The target was a DUF4440 domain-containing protein from Enterobacterales.

Target sequence: MNDDIAALLALEQRRQQALIRADVPALRALLAEDLTHIHSTGLVHTKAQFIQHIQTMGGFADISRAEPEVQVYGDIALLTGPTRNTVRLLDSGQEAVREGFSTLIARRTATGWEILLSQLTPFKQRRKA

Starting minibinder: GLDELAERFYRVVHRGSAAEKRELLREVRRRVAAGELSLRDLAYLFLYSETGSPAEARAMVEEADEVDLNEYAHQQIDELAAAQ

In silico complex, binder last:
């Protein structure tokens, strides 16, 4: 249990760094072959589609979040909690922030854990500027 | 102008060869890098291709937040590039 929690938190740290750095080999290693990635807009990507998206956008400018809550159920785990993700806009390079609640499902492997599902539920937008 | 490019987008996205799609994508990248197309311009072009309606596409661009438009534009570029 405690070893699993530590491994899952380390996986989340590697996930964040891979996303920021657009580190394709790292992403291939930590994402399940049958990944479902659900964007904040509701668009659903396979592993290949998601990795291509990260390559094209050049990764996140930043990912900032407190340590997620981890719940382990045998060979499946949930990592949940808020996140503040910063992207660079494709035309200007200006940074824009997306805040929301991140849900990750991890699956146990022979060597550790991999991300099976990732989803961001955006927080309700505050008053528009 | 943008209207002429919008007609080209519609045609190429729906009926273009792989070569035409690659050329369109190269031109889009050039114009974005040169500051000739904004994010909202690019989103309009793809939304026009999807809706067939300048009025609807403009309304959708005006109402959307820029992070959503950024994600949409990247996804449409990837889809156009993958059509080979």
């Amino acid at each position: 249990m405690n070893d699993d929690i530590a491994a899952l938190l380390a996986l989340e740290q590697r996930r964040q760094q891979a996303l920021i750095r657009a580190d394709v080999p790292a992403l291939r290693a930590l994402l399940a072959e049958d990944l479902t990635h659900i964007h904040s807009t509701g668009l659903v990507h396979t592993k290949a589609q998601f990795i291509q998206h990260i390559q094209t956008m050049g990764g996140f400018a930043d990912i900032s979040r407190a340590e997620p809550e981890v719940q382990v159920y045998g060979d499946i785990a949930l990592l949940t909690g808020p996140t503040r993700n910063t992207v660079r806009l494709l035309d200007s390079g200006q940074e824009a922030v997306r805040e929301g609640f991140s849900t990750l499902i991890a699956r146990r492997t022979a060597t550790g854990w991999e991300i099976l599902l990732s989803q961001l539920t955006p927080f309700k937008q505050r008053r528009k500027a | 102008g943008l209207d002429e490019l919008a007609e080209r987008f519609y045609r190429v996205v729906h009926r273009g060869s792989a070569a035409e799609k690659r050329e369109l994508l190269r031109e889009v990248r050039r114009r974005v890098a040169a500051g000739e197309l904004s994010l909202r311009d690019l989103a309009y072009l793809f939304l026009y291709s999807e809706t067939g309606s300048p009025a609807e596409a403009r309304a959708m661009v005006e109402e959307a937040d820029e992070v959503d438009l950024n994600e949409y534009a990247h996804q449409q570029i990837d889809e156009l590039a993958a059509a080979q």

Binding was never measured, and every structure and outcome described here is a computed prediction.

The first variant, E to N at binder position 71, was strongly disfavored by the calculation. E71 had hydrogen-bonded to target H39 and rested against H39 and T41, whereas the variant could not be placed reliably on the target. Removing a negative charge from this polar patch may have been responsible.

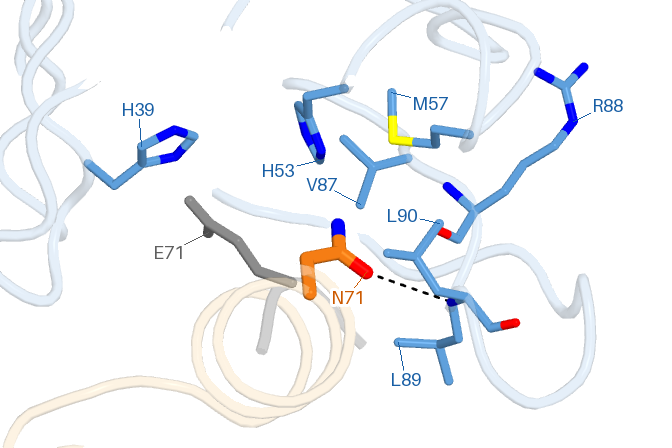
E to N at position 71 near target H39, H53 and M57, with the old side chain gray, the new one orange and target residues blue. Dashes in these pictures mark polar contacts in a single prediction; the text follows the consensus of the predictions, so the two can differ.

The calculation strongly disfavored L to V at position 39. Like leucine, valine lay against target L90 and D91 and made a backbone hydrogen bond to D91. New contacts even appeared elsewhere, so the contacts did not explain the penalty.

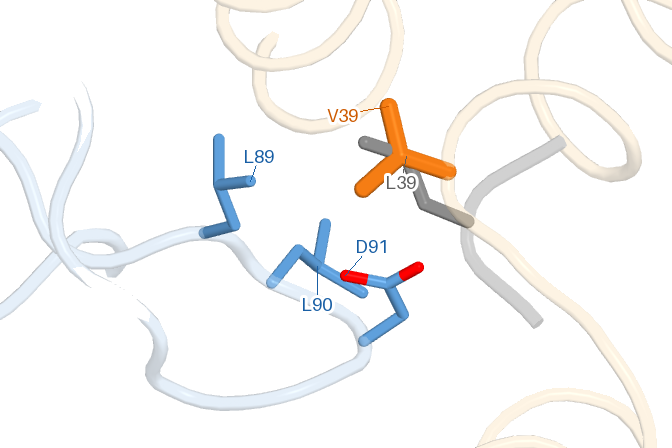
L to V at position 39, with target L89, L90 and D91.

With S to Y at position 38, the calculation showed no clear preference. Either side chain only grazed target D91, suggesting that this loop position had room for a ring but little use for it. The starting design remained the reference.

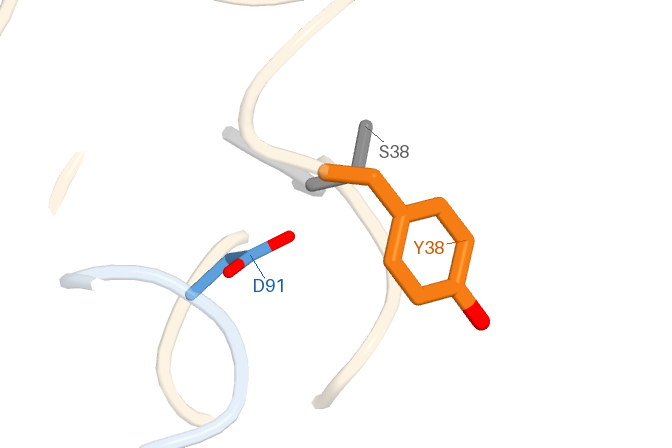
S to Y at position 38, beside target D91.

Changing D to N at position 65 was also about neutral. A salt bridge to target R98 gave way to glancing contact with R98 and Q125. The ion pair seemed dispensable, perhaps because binder D68 also paired with R98 in the reference.

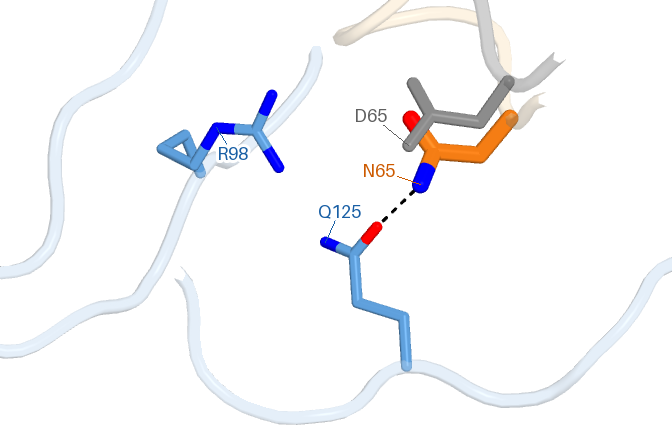
D to N at position 65, with target R98 and Q125.

A variant combining E to R at position 66 with N to P at position 70 was heavily disfavored. E66 had lain against target L89 and A96, while N70 had contacted L89 and hydrogen-bonded to the L90 backbone. The variant had no dependable binding mode. Proline cannot donate that bond and tends to disrupt helices, but the paired change could not assign blame.

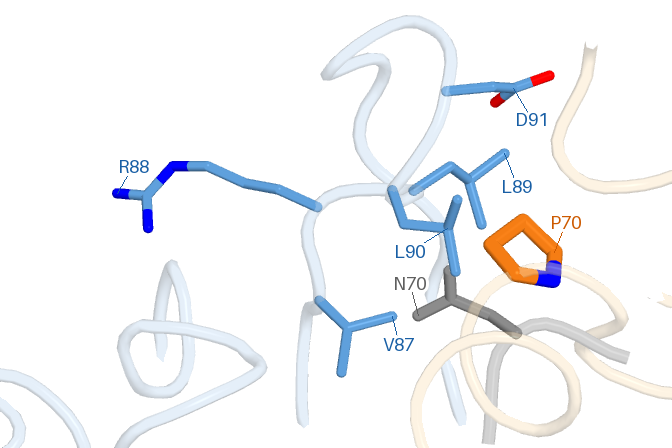
N to P at position 70, overlaid on the earlier design's pose, with target residues V87 to D91.

On its own, E to R at position 66 was strongly disfavored by the calculation. The model again failed to settle on a complex, so this mutation sufficed without the proline. A long, positive side chain probably suited neither the nonpolar L89 and A96 nor the nearby R98 of the target.

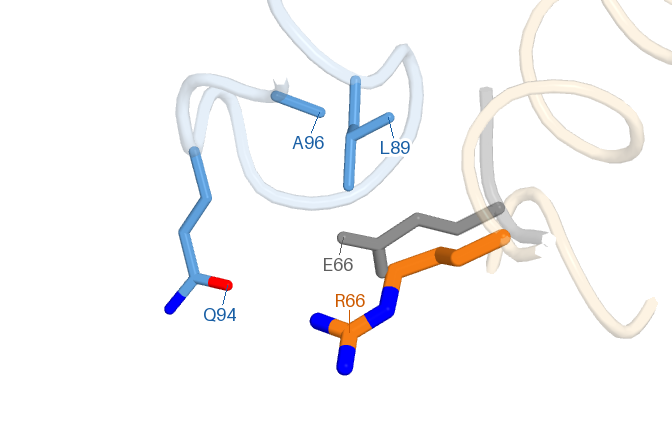
E to R at position 66, overlaid on the earlier design's pose, with target L89, Q94 and A96.

The calculation favored E to R at position 63 together with E to I at position 66. Position 63 had no persistent target contact before or after. I66 kept the contact with target L89, a natural partner for an aliphatic group, but left A96. Binder L39, V67 and Q75 also gained contacts with target L89, V87 and H45, respectively. Neither mutation was tested alone, so neither could take the credit, and both entered the new reference.

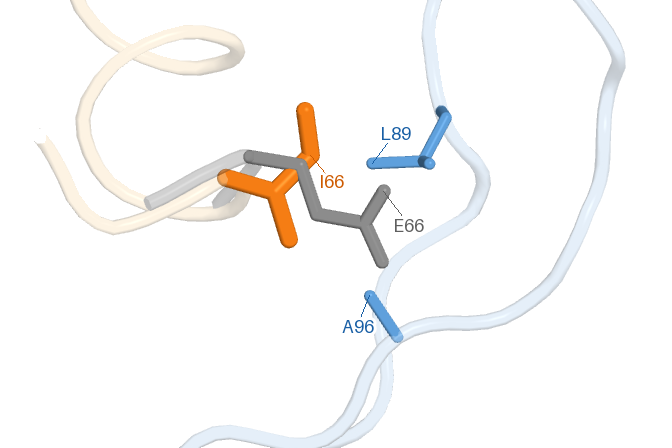
E to I at position 66, with target L89 and A96.

N to Y at position 70 was strongly disfavored. The asparagine had fitted against target L89 and bonded to the L90 backbone, and with tyrosine the binder's placement became uncertain. The ring was probably too large for a site suited to a compact hydrogen-bond donor.

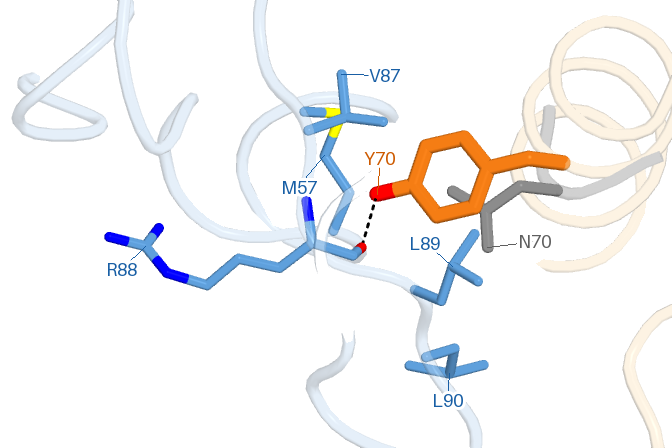
N to Y at position 70, with target M57 and residues V87 to L90.

The calculation was essentially indifferent to D to T at position 78. Threonine preserved the hydrogen bond to target T56 and lay against Q52 and H53, while binder Q75 switched its hydrogen bond from target H45 to H39. A small polar group apparently served without a charge. The reference kept D78.

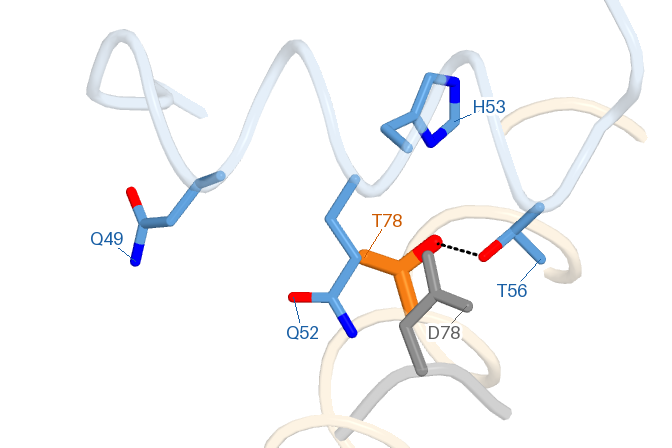
D to T at position 78, with target Q49, Q52, H53 and T56.

L to I at position 42 likewise made little difference. Both isomers just brushed target L90, and although binder V32 lost its contact with L90, retaining a similar hydrophobic side chain seemed sufficient.

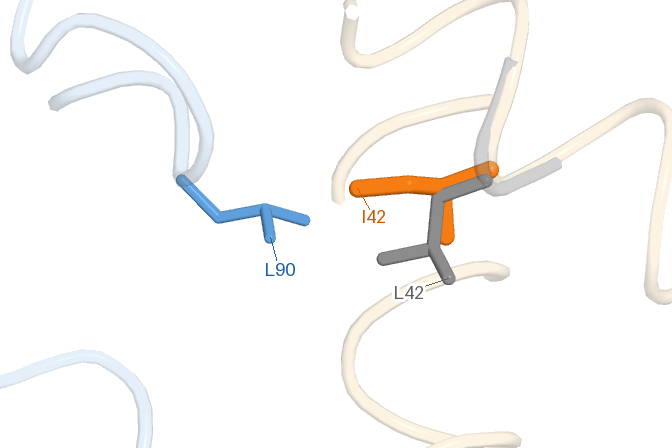
L to I at position 42, beside target L90.

A to Y at position 73 was sharply disfavored by the calculation. Alanine had sat at the edge of target L90, and the variant yielded no trustworthy complex. The slight original contact may have concealed a tight space, with no room for an aromatic ring.

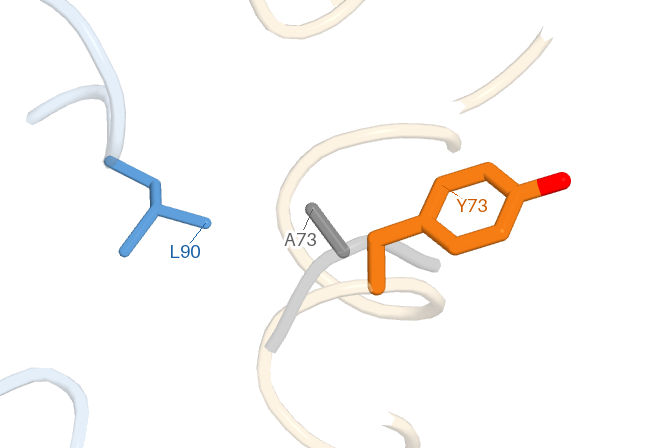
A to Y at position 73, beside target L90.

The calculation also strongly disfavored V to R at position 32. Valine had nestled against target L90 and D91. Arginine stayed against D91 and hydrogen-bonded to S92 and the L90 backbone, while binder R29 formed a salt bridge with D91. However, binder L39 lost its packing and backbone bond to D91, and I66 parted from target L89. The new polar contacts apparently did not compensate for the disturbed fit.

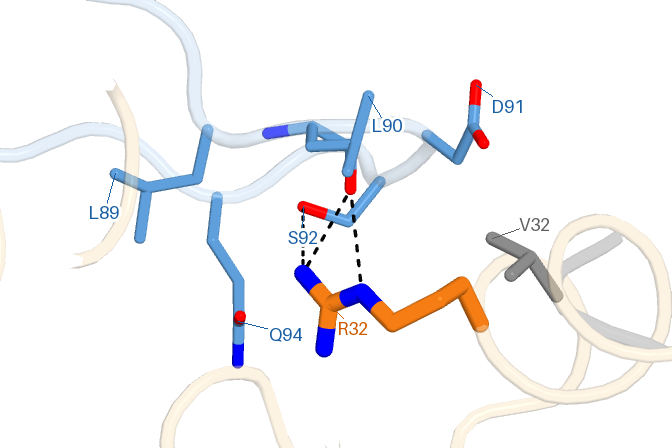
V to R at position 32, with target L89, L90, D91, S92 and Q94.

L to D at position 42 was heavily disfavored. Leucine had only skimmed target L90, yet aspartate left the binding mode unresolved. Since isoleucine had been tolerated, the position probably needed hydrophobic character, perhaps for the binder's own core as much as for the interface.

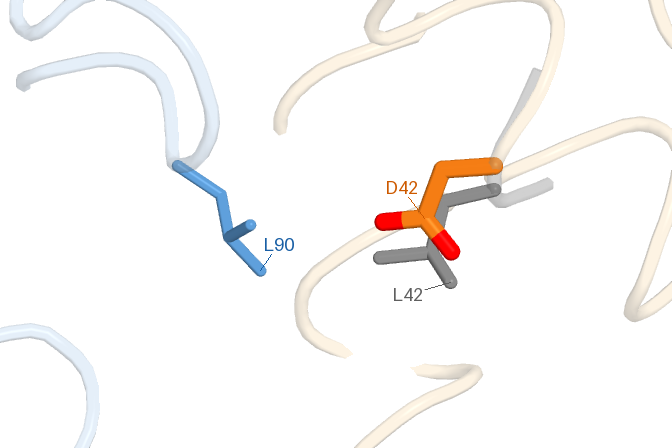
L to D at position 42, overlaid on the earlier design's pose, beside target L90.

For L to E at position 39, the calculation was again strongly unfavorable. Leucine had contacted target L89 and D91, with a backbone bond to D91, and no convincing complex emerged with glutamate. Repulsion by D91 was plausible, but the earlier valine result suggested that leucine's shape mattered too.

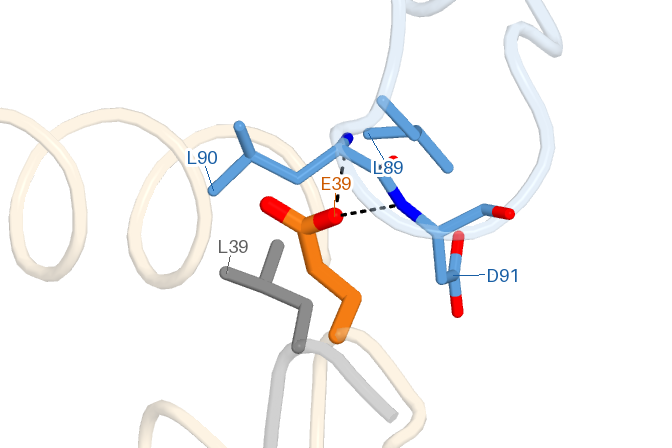
L to E at position 39, with target L89, L90 and D91.

H to Y at position 74 was favored by the calculation. Tyrosine lay against the same target residues as histidine, T56, M57 and L90, although binder Q75 lost its hydrogen bond to target H45. The larger, less polar ring may have covered this mostly nonpolar surface better. Y74 joined the reference.

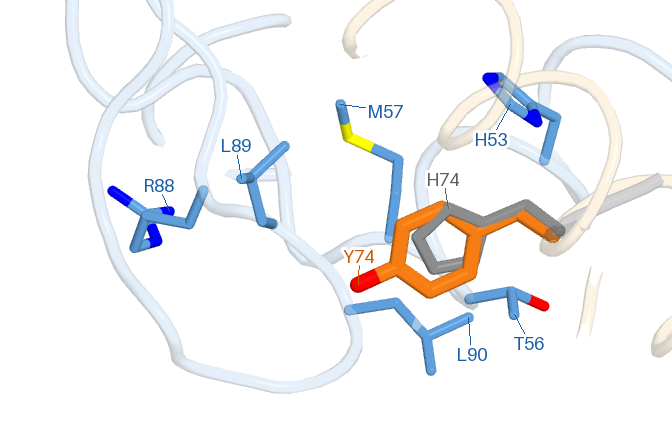
H to Y at position 74, with target H53, T56, M57 and L90.

The calculation favored E to D at position 71. In this reference, glutamate made only marginal contact with target H39, S40, T41 and H53, whereas the shorter aspartate settled against H53. Set beside the earlier asparagine variant, this suggested that a compact carboxylate suited the histidine-rich patch, although the two were tested in different backgrounds. D71 was retained.

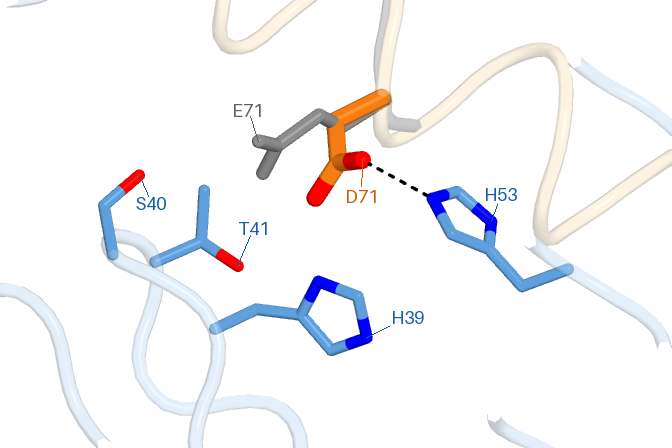
E to D at position 71, with target H39, S40, T41 and H53.

The best design thus carried R63, I66, D71 and Y74. It was strongly favored over the start, and its interface was predicted with confidence.

Final minibinder: GLDELAERFYRVVHRGSAAEKRELLREVRRRVAAGELSLRDLAYLFLYSETGSPAEARAMVERADIVDLNDYAYQQIDELAAAQ

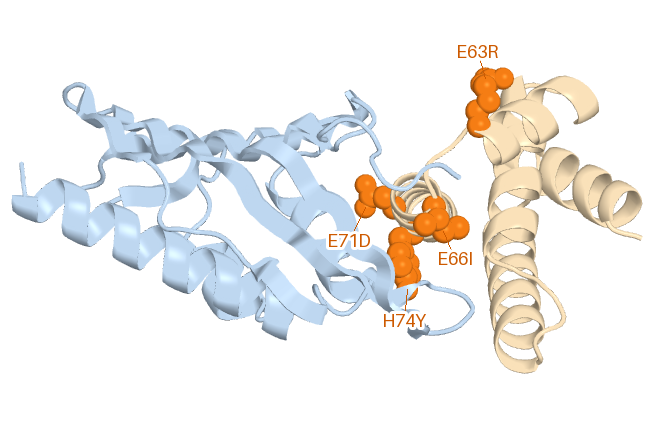
The final complex, with the target pale blue, the binder pale orange and side chains that differ from the start as orange spheres.

Overall, the predictions favored a close, largely nonpolar fit around target L89, L90 and D91. On the binder, this meant valine at 32, leucine at 39, leucine or isoleucine at 42 and a small residue at 73. Asparagine at 70 bonded to the backbone of target R88 and L90, and isoleucine at 66, favored together with R63, lay against L89. Tyrosine was preferred at 74, over target T56, M57 and L90.

On the polar side, the predictions favored aspartate at 71 against target H53 and accepted either aspartate or threonine at 78 as a partner for T56. Binder V67 (against target V87, A96 and R98), D68 (with S40, T41 and R98) and Q75 (with H39 and L43) also carried the modelled interface but were never varied. Positions 38 and 65 tolerated the substitutions tried. The changes to avoid, by these predictions, were charged residues at 32, 39 or 42, valine at 39, arginine at 66, bulky rings at 70 or 73, and an uncharged amide at 71.